User: The target is a LAGLIDADG homing endonuclease domain-containing protein from Bacillaceae: MEAWEAAYIAGIIDGEGSITLTRMHESEHRRPCISIASTDKELLTYVQTLTGGSIINKKNYNPEKHKDSYTLYIKKKDDVLLLLNYITHYLRVDKKRNRAFWILKLY

The starting nanobody is: QVQLVESGGGLVQAGGSLRLSCAASGFSVRVYTMGWYRQAPGKQRELVAAIELGGITNYGDSVKGRFTISRGNAKNTVYLQMNSLSVEDTAVYYCARARPGIPTIREESDVDYWGQGTQVTVSS

Predicted structure:
Amino acid sequence: MEAWEAAYIAGIIDGEGSITLTRMHESEHRRPCISIASTDKELLTYVQTLTGGSIINKKNYNPEKHKDSYTLYIKKKDDVLLLLNYITHYLRVDKKRNRAFWILKLY
Amino acid sequence: QVQLVESGGGLVQAGGSLRLSCAASGFSVRVYTMGWYRQAPGKQRELVAAIELGGITNYGDSVKGRFTISRGNAKNTVYLQMNSLSVEDTAVYYCARARPGIPTIREESDVDYWGQGTQVTVSS
Repeated sequence: MEAWEAAYIAGIIDGEGSITLTRMHESEHRRPCISIASTDKELLTYVQTLTGGSIINKKNYNPEKHKDSYTLYIKKKDDVLLLLNYITHYLRVDKKRNRAFWILKLY
Repeated sequence: QVQLVESGGGLVQAGGSLRLSCAASGFSVRVYTMGWYRQAPGKQRELVAAIELGGITNYGDSVKGRFTISRGNAKNTVYLQMNSLSVEDTAVYYCARARPGIPTIREESDVDYWGQGTQVTVSS
């Protein structure tokens, strides 16, 4: 991943992404996850070529009023950590950059 | 715990080859920029090679074309292949990991963990 590609992805995550550390069940270890939601699938398809992950189509129960929505999820631990090591110093939203740095320190 | 353990050093004739290994534990080598440093007697420690995220490699001027850094992700190991060795390559070689969020090693302050080092001695 080139520096300009990392900066581009950081900008998308600053605006539209989520960086989380959660567990699905109380007995499970916490897992890092990065997600980007968009109605523009071509944006997520491009990001996926750089980051990997899976694009999920969110069900649209009212297509007359709502556009289809898609989410790119990056959930494999090493894929999340790799991406965070590329982008952390480009992140401009303080809460997201601090969370990224915290995740990198834990793992 | 983060640990870096070097191996593969030893005595080699000038013109010969060695392959150094750095076995990592406590983290995955594919997610951090990794490097090799060396320190010859009476000299400051210097960067020999770095392998960045995505596999981009960077080399010190004195070793370009002779040394190759690589990752063995399945073995969680970083390698330094050293060819065409000369007596000037005699040094202790250290494995290094970049600090979290550092995509490129440019100076020693970019490193947060060091191995104990392995001696390489090149005889004439």

Where do they meet?

Advisor: The site is mostly helical. With each chain numbered sequentially, rather than by an antibody scheme, CDR1 covers target D78, D79, L81, L82 and N85, CDR2 meets L82, N85 and Y86, and CDR3 reaches N85, H89 and L104. All structures and outcomes here are computed predictions, untested by experiment.

User: Take the starting nanobody as the reference. What does a first round with F27L/L53V do?

Advisor: Binder F27 has no stable contact, while L53 rests against target L82, N85 and Y86, with a backbone hydrogen bond to Y86. The pair is predicted to be severely damaging. No reliable pose emerges; the smaller valine may fall short of that patch, though F27L could also disturb CDR1.

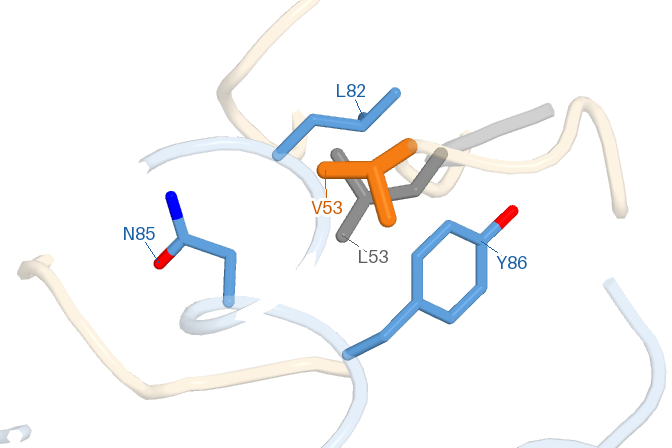
L53V beside target L82, N85 and Y86, with the old side chain gray, the new one orange and target residues blue. Each close-up shows one of several predicted models, with close polar atoms joined by dashes; the discussion ignores those that don't recur across predictions.

User: What about G26S/G101P?

Advisor: Binder G26 grazes target Y107, and binder G101 makes backbone hydrogen bonds to target N85 and H89. These replacements are predicted to be damaging, with the docking left uncertain. Proline restricts the backbone and lacks an amide hydrogen, which could upset those bonds.

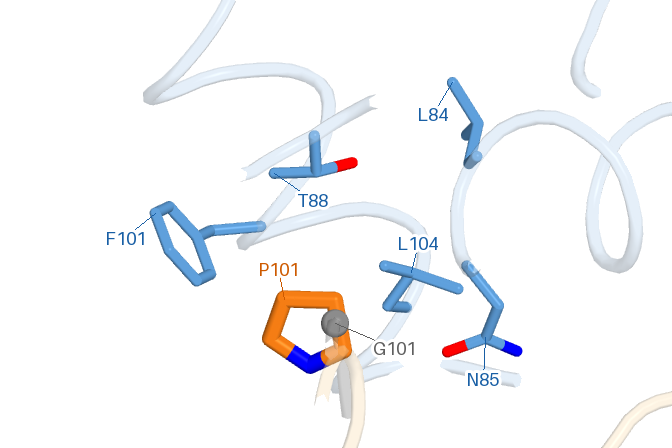
G101P with target L84, N85, T88, F101 and L104.

User: And S28T/R30S/T104P?

Advisor: Binder S28 hydrogen-bonds to target D78, R30 leans on D78 and forms a salt bridge with target D79, and binder T104 has no lasting contact. This comes out as highly damaging in the predictions, with no dependable pose. Removing a positive charge beside two aspartates is a plausible cause.

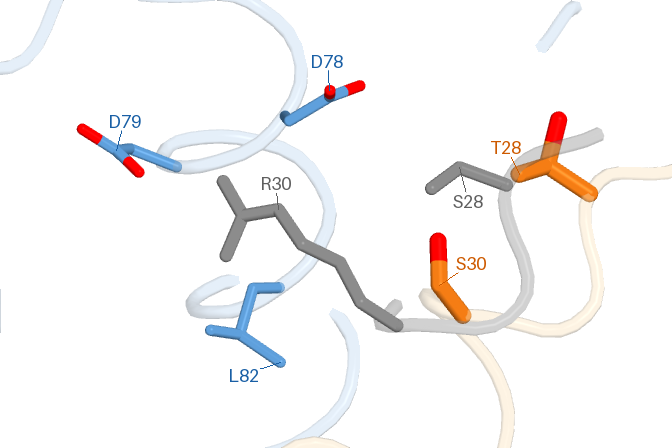
R30S and S28T near target D78, D79 and L82.

User: How does G26L/V31P fare?

Advisor: Binder G26 skims target Y107; V31 nestles against target D78, L81 and L82, its backbone bonding to N85. These replacements are predicted to be very damaging. The binder cannot be placed reliably, perhaps because proline distorts a closely fitted stretch of CDR1.

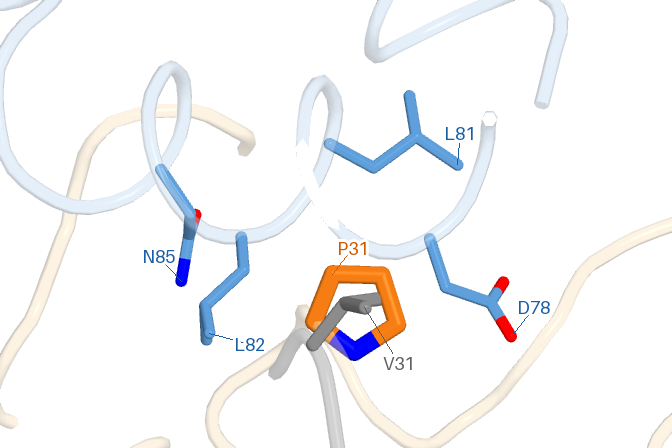
V31P with target D78, L81, L82 and N85.

User: What happens with S28I/R30N?

Advisor: Binder S28 bonds to target D78, and R30 pairs with target D79. Replacing both is predicted to be damaging. The geometry is unresolved, but isoleucine's side chain cannot hydrogen-bond and asparagine is uncharged, so the acidic patch probably loses partners.

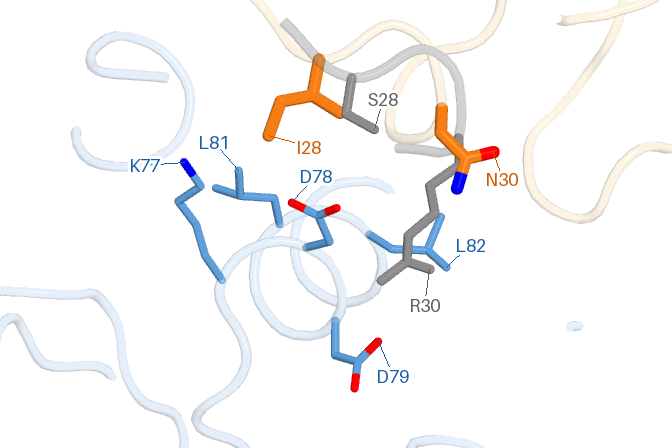
R30N and S28I near target D78, D79 and L82.

User: And R30K/L53N/G54K?

Advisor: Binder R30 pairs with target D79, L53 covers target L82, N85 and Y86, and the L53 and G54 backbones bond to Y86. The modelled effect is strongly damaging, leaving no trustworthy pose. R30K keeps the charge, so lost hydrophobic contact at 53 or crowding at 54 may matter more.

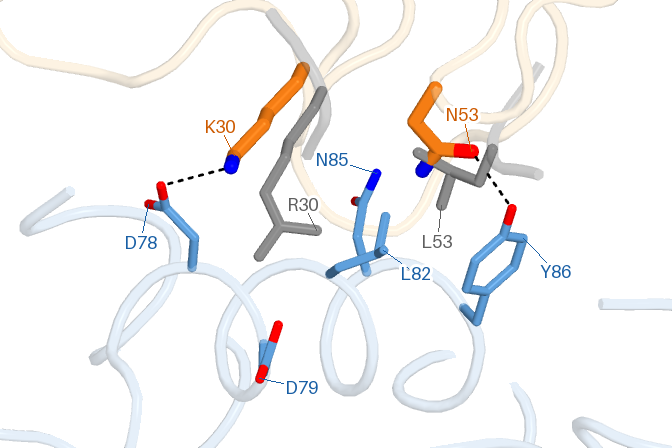
L53N and R30K with target D78, D79, L82, N85 and Y86.

User: What does Y32F/G54Y/P100L do?

Advisor: Binder Y32 lies against target N85, G54 bonds to target Y86, and P100 touches target L104. This round is predicted to be severely damaging. No clear pose emerges in the model; replacing a glycine and a proline could reshape two loops at once.

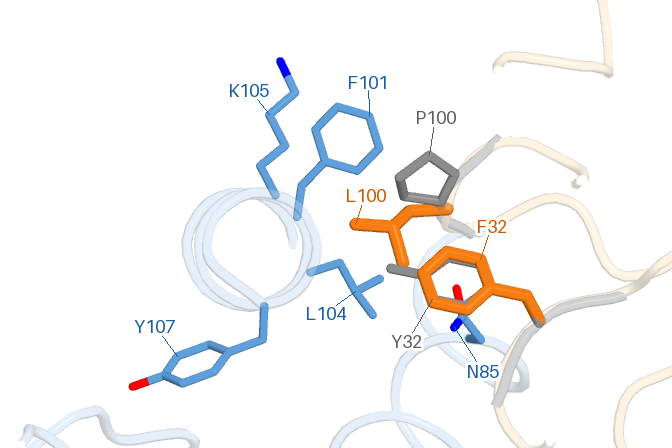
P100L and Y32F laid onto the reference pose, near target N85, F101 and L104.

User: How about V31M/G101L?

Advisor: Binder V31 fits against target D78, L81 and L82. Its backbone bonds to target N85, as does that of binder G101, which also reaches target H89. The pair is computed to be highly damaging. Placement is uncertain, but larger side chains might push both backbones away from N85.

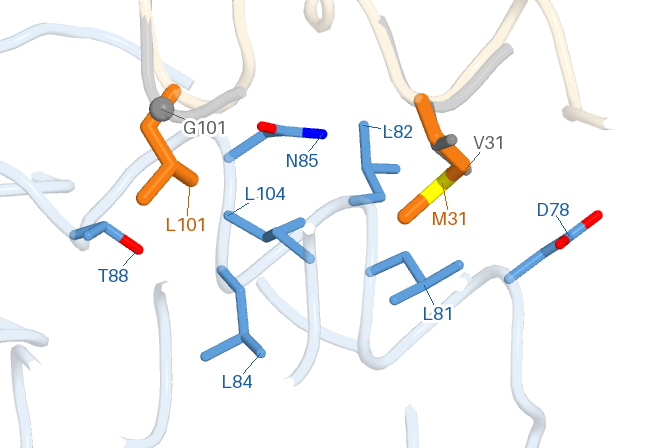
V31M and G101L overlaid on the reference pose, with target L81, L82, L84 and N85.

User: And S28Q/Y32F/P103L?

Advisor: Binder S28, Y32 and P103 contact target D78, N85 and H89, respectively. A very damaging effect is predicted, with no settled pose to explain it. Y32F appears in a second losing combination, but has not been isolated.

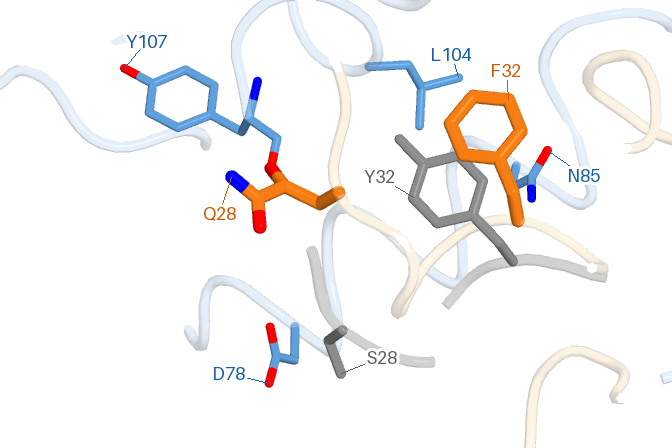
Y32F and S28Q with target D78, N85, L104 and Y107.

User: What about S28R/Y32W?

Advisor: Binder S28 hydrogen-bonds to target D78, and Y32 rests on target N85. The pair is predicted to be strongly advantageous and becomes the reference. R28 lies against D78 and forms a salt bridge with it, while W32 spans target N85 and L104. Charge pairing and a broader ring may both contribute.

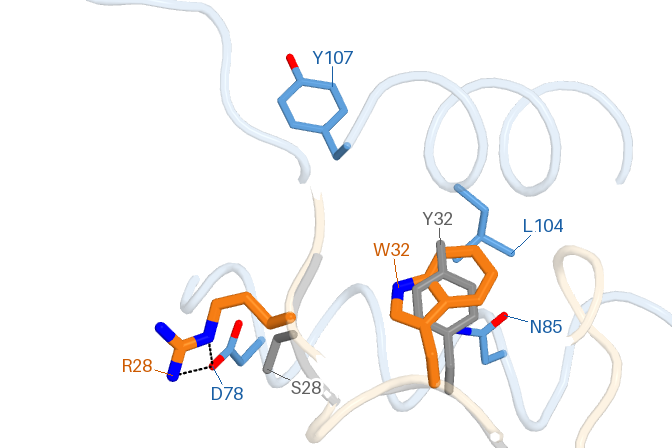
Y32W and S28R with target D78, N85, L104 and Y107.

User: From there, what does W32H/L53P do?

Advisor: Binder W32 spans target N85 and L104, and L53 covers target L82, N85 and Y86. The predicted effect is severely damaging. H32 only brushes N85, and P53 keeps L82 and Y86 but loses N85 and the backbone bond to Y86. Binder E52 and P103 gain contacts with Y86, apparently too little to offset the thinner coverage around N85.

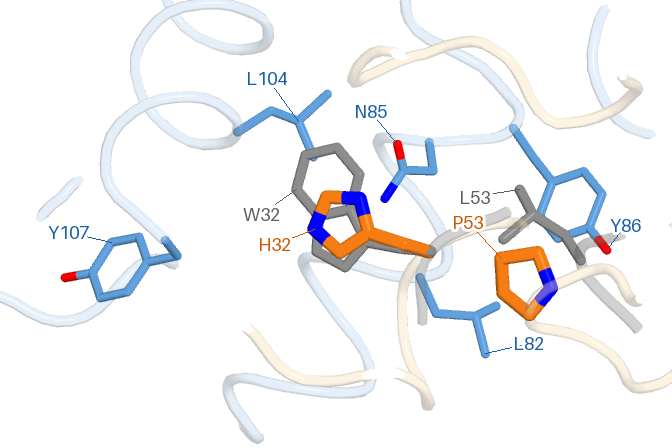
L53P and W32H near target L82, N85, Y86 and L104.

User: And R28K/W32M?

Advisor: Binder R28 pairs with target D78, and W32 lies across target N85 and L104. These replacements are predicted to be very damaging, and no convincing pose remains. Charge and hydrophobicity survive, so the shape of arginine, tryptophan or both probably matters.

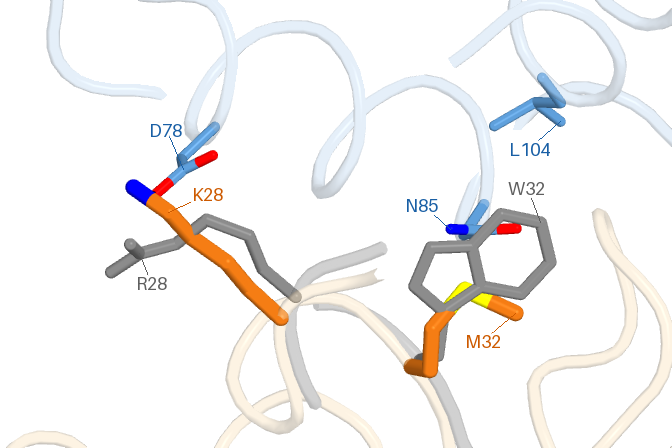
R28K and W32M with target D78, N85 and L104.

User: How does R30P/L53I/I102L fare?

Advisor: In this reference, binder R30 forms its salt bridge with target D78, L53 covers target L82, N85 and Y86, and binder I102 touches target H89. The set is computed to be damaging. P30 merely grazes L82, I53 keeps its neighbours without the backbone bond to Y86, and L102 still meets H89. The lost polar interactions are the likeliest cost.

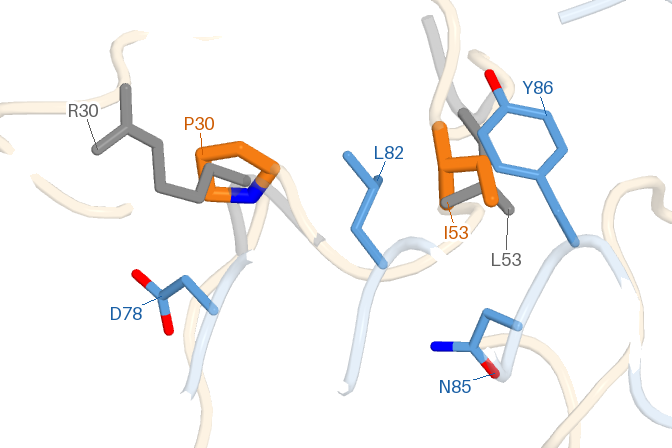
L53I and R30P with target D78, L82, N85 and Y86.

User: What happens with I56T/I102T?

Advisor: Binder I56 has no persistent contact, and I102 rests on target H89. This round is predicted to be advantageous, and both replacements join the reference. T56 stays off the target, T102 lightly touches target N85 and H89, and binder P100 gains target F101. CDR3 may settle differently, though neither replacement can be credited alone.

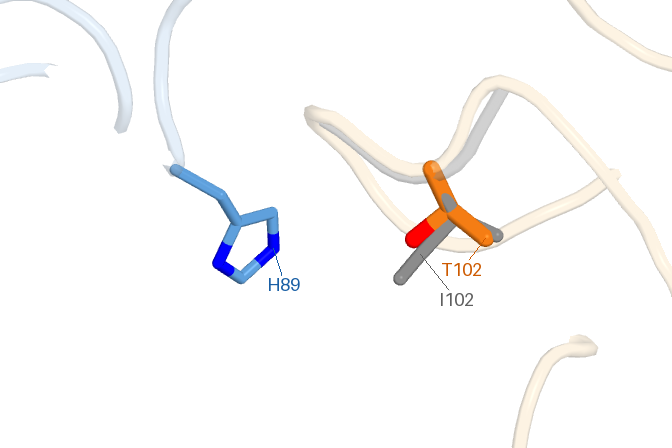
I102T beside target H89.

User: And V31T/N58T?

Advisor: Binder V31 sits against target D78, L81 and L82 and bonds to N85, while binder N58 makes no lasting contact. The pair is predicted to be damaging. T31 keeps the same contacts and T58 gains none, so contacts alone do not explain it; a hydroxyl may be unwelcome beside two leucines.

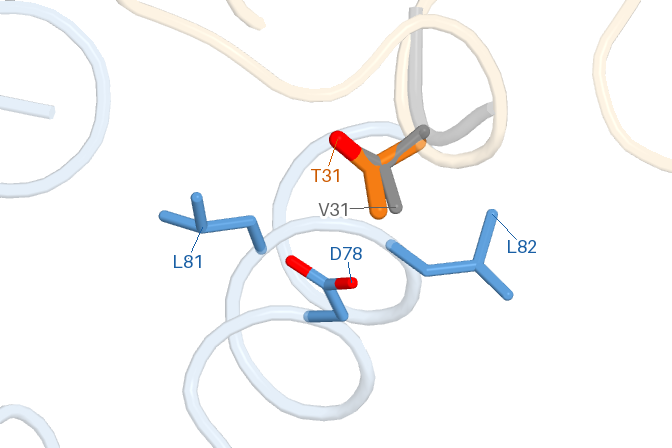
V31T with target D78, L81 and L82.

User: What does W32Q/G101L do?

Advisor: Binder W32 covers target N85 and L104, and binder G101 makes backbone hydrogen bonds to target N85 and H89. Together the replacements are predicted to be severely damaging, and the pose becomes uncertain. Glutamine lacks the broad ring and leucine may crowd CDR3, so either could disturb the fit around N85.

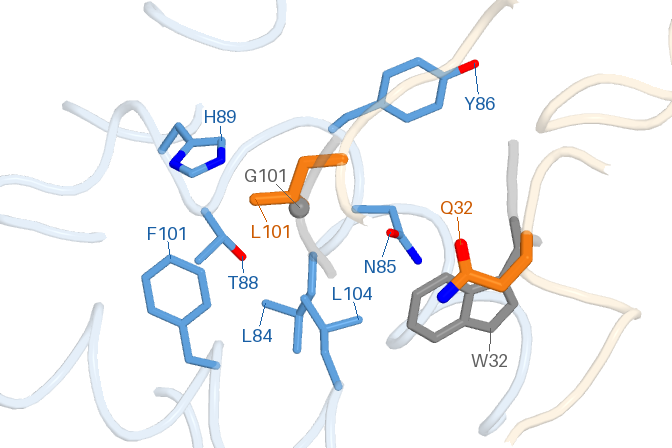
G101L and W32Q with target L84, N85, H89, F101 and L104.

User: What about T33A/T104P?

Advisor: Neither binder threonine holds a contact with the target. The computed effect is damaging. The new residues make none either, leaving the cause unclear, although proline could constrain CDR3 unfavorably.

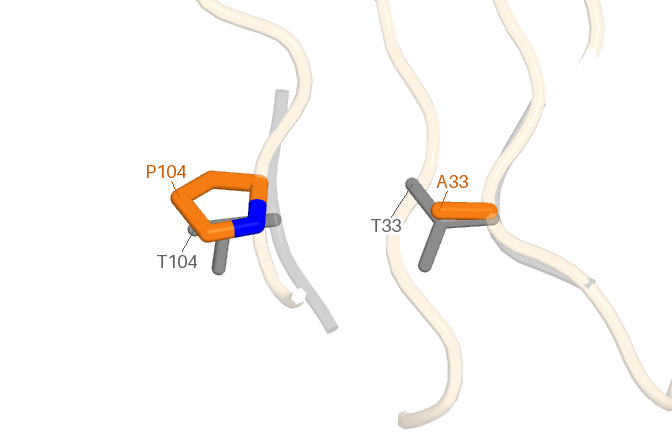
T33A and T104P, with no target residue close enough to draw.

User: And T33A/E52D/T104E?

Advisor: Binder T33, E52 and T104 all lack stable target contacts. The combination is predicted to be advantageous and becomes the reference. The new residues also stay off the target, but binder P103 gains target Y86 and G101 loses its bond to target H89. An indirect loop adjustment seems plausible. T33A occurs in both a loss and a gain, so its own effect is unknown.

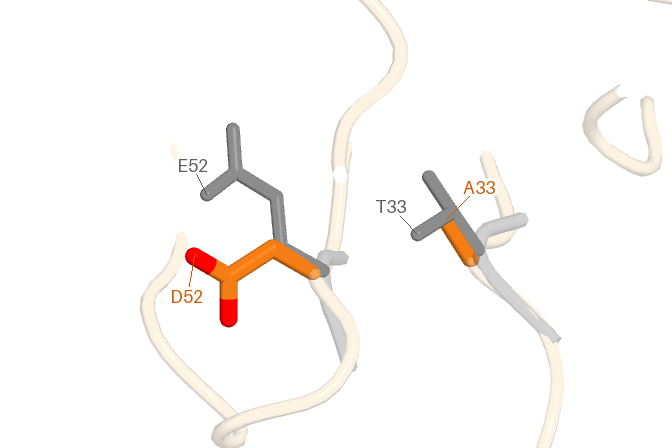
T33A and E52D, with no target residue near enough to show.

User: Which design is best overall, and what does this target want?

Advisor: The best carries S28R/Y32W/T33A/E52D/I56T/I102T/T104E, together predicted to be strongly advantageous over the start: QVQLVESGGGLVQAGGSLRLSCAASGFRVRVWAMGWYRQAPGKQRELVAAIDLGGTTNYGDSVKGRFTISRGNAKNTVYLQMNSLSVEDTAVYYCARARPGTPEIREESDVDYWGQGTQVTVSS

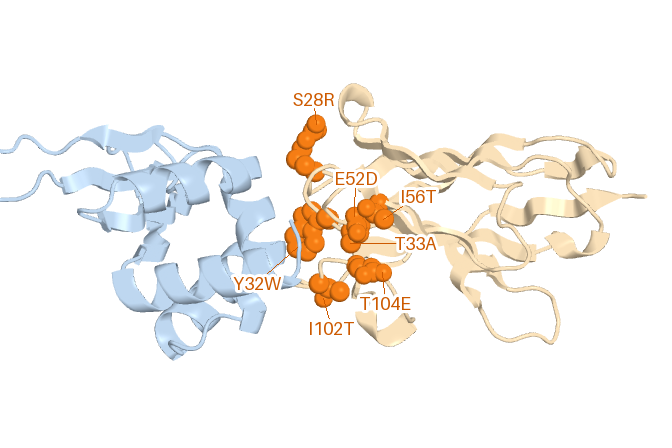
The final complex, with the target pale blue, the binder pale orange and side chains that differ from the start as orange spheres.

The predictions favor arginines at binder positions 28 and 30 beside acidic target D78, with R30 supplying the salt bridge in the final model. They favor a compact, nonpolar valine at 31 against target L81 and L82, a broad tryptophan at 32 across target N85 and L104, and leucine at 53 over target L82, N85 and Y86.

Backbones matter too: binder V31 and G101 hydrogen-bond to target N85, and G54 to target Y86. Binder P100 rests against target F101 and L104, and P103 against target Y86.

The predictions disfavor combinations that remove the charge at binder position 30, enlarge the glycines at 54 or 101, replace V31 or L53, or put new prolines into the loops. Because every round changes several residues, these preferences for individual positions remain inferences.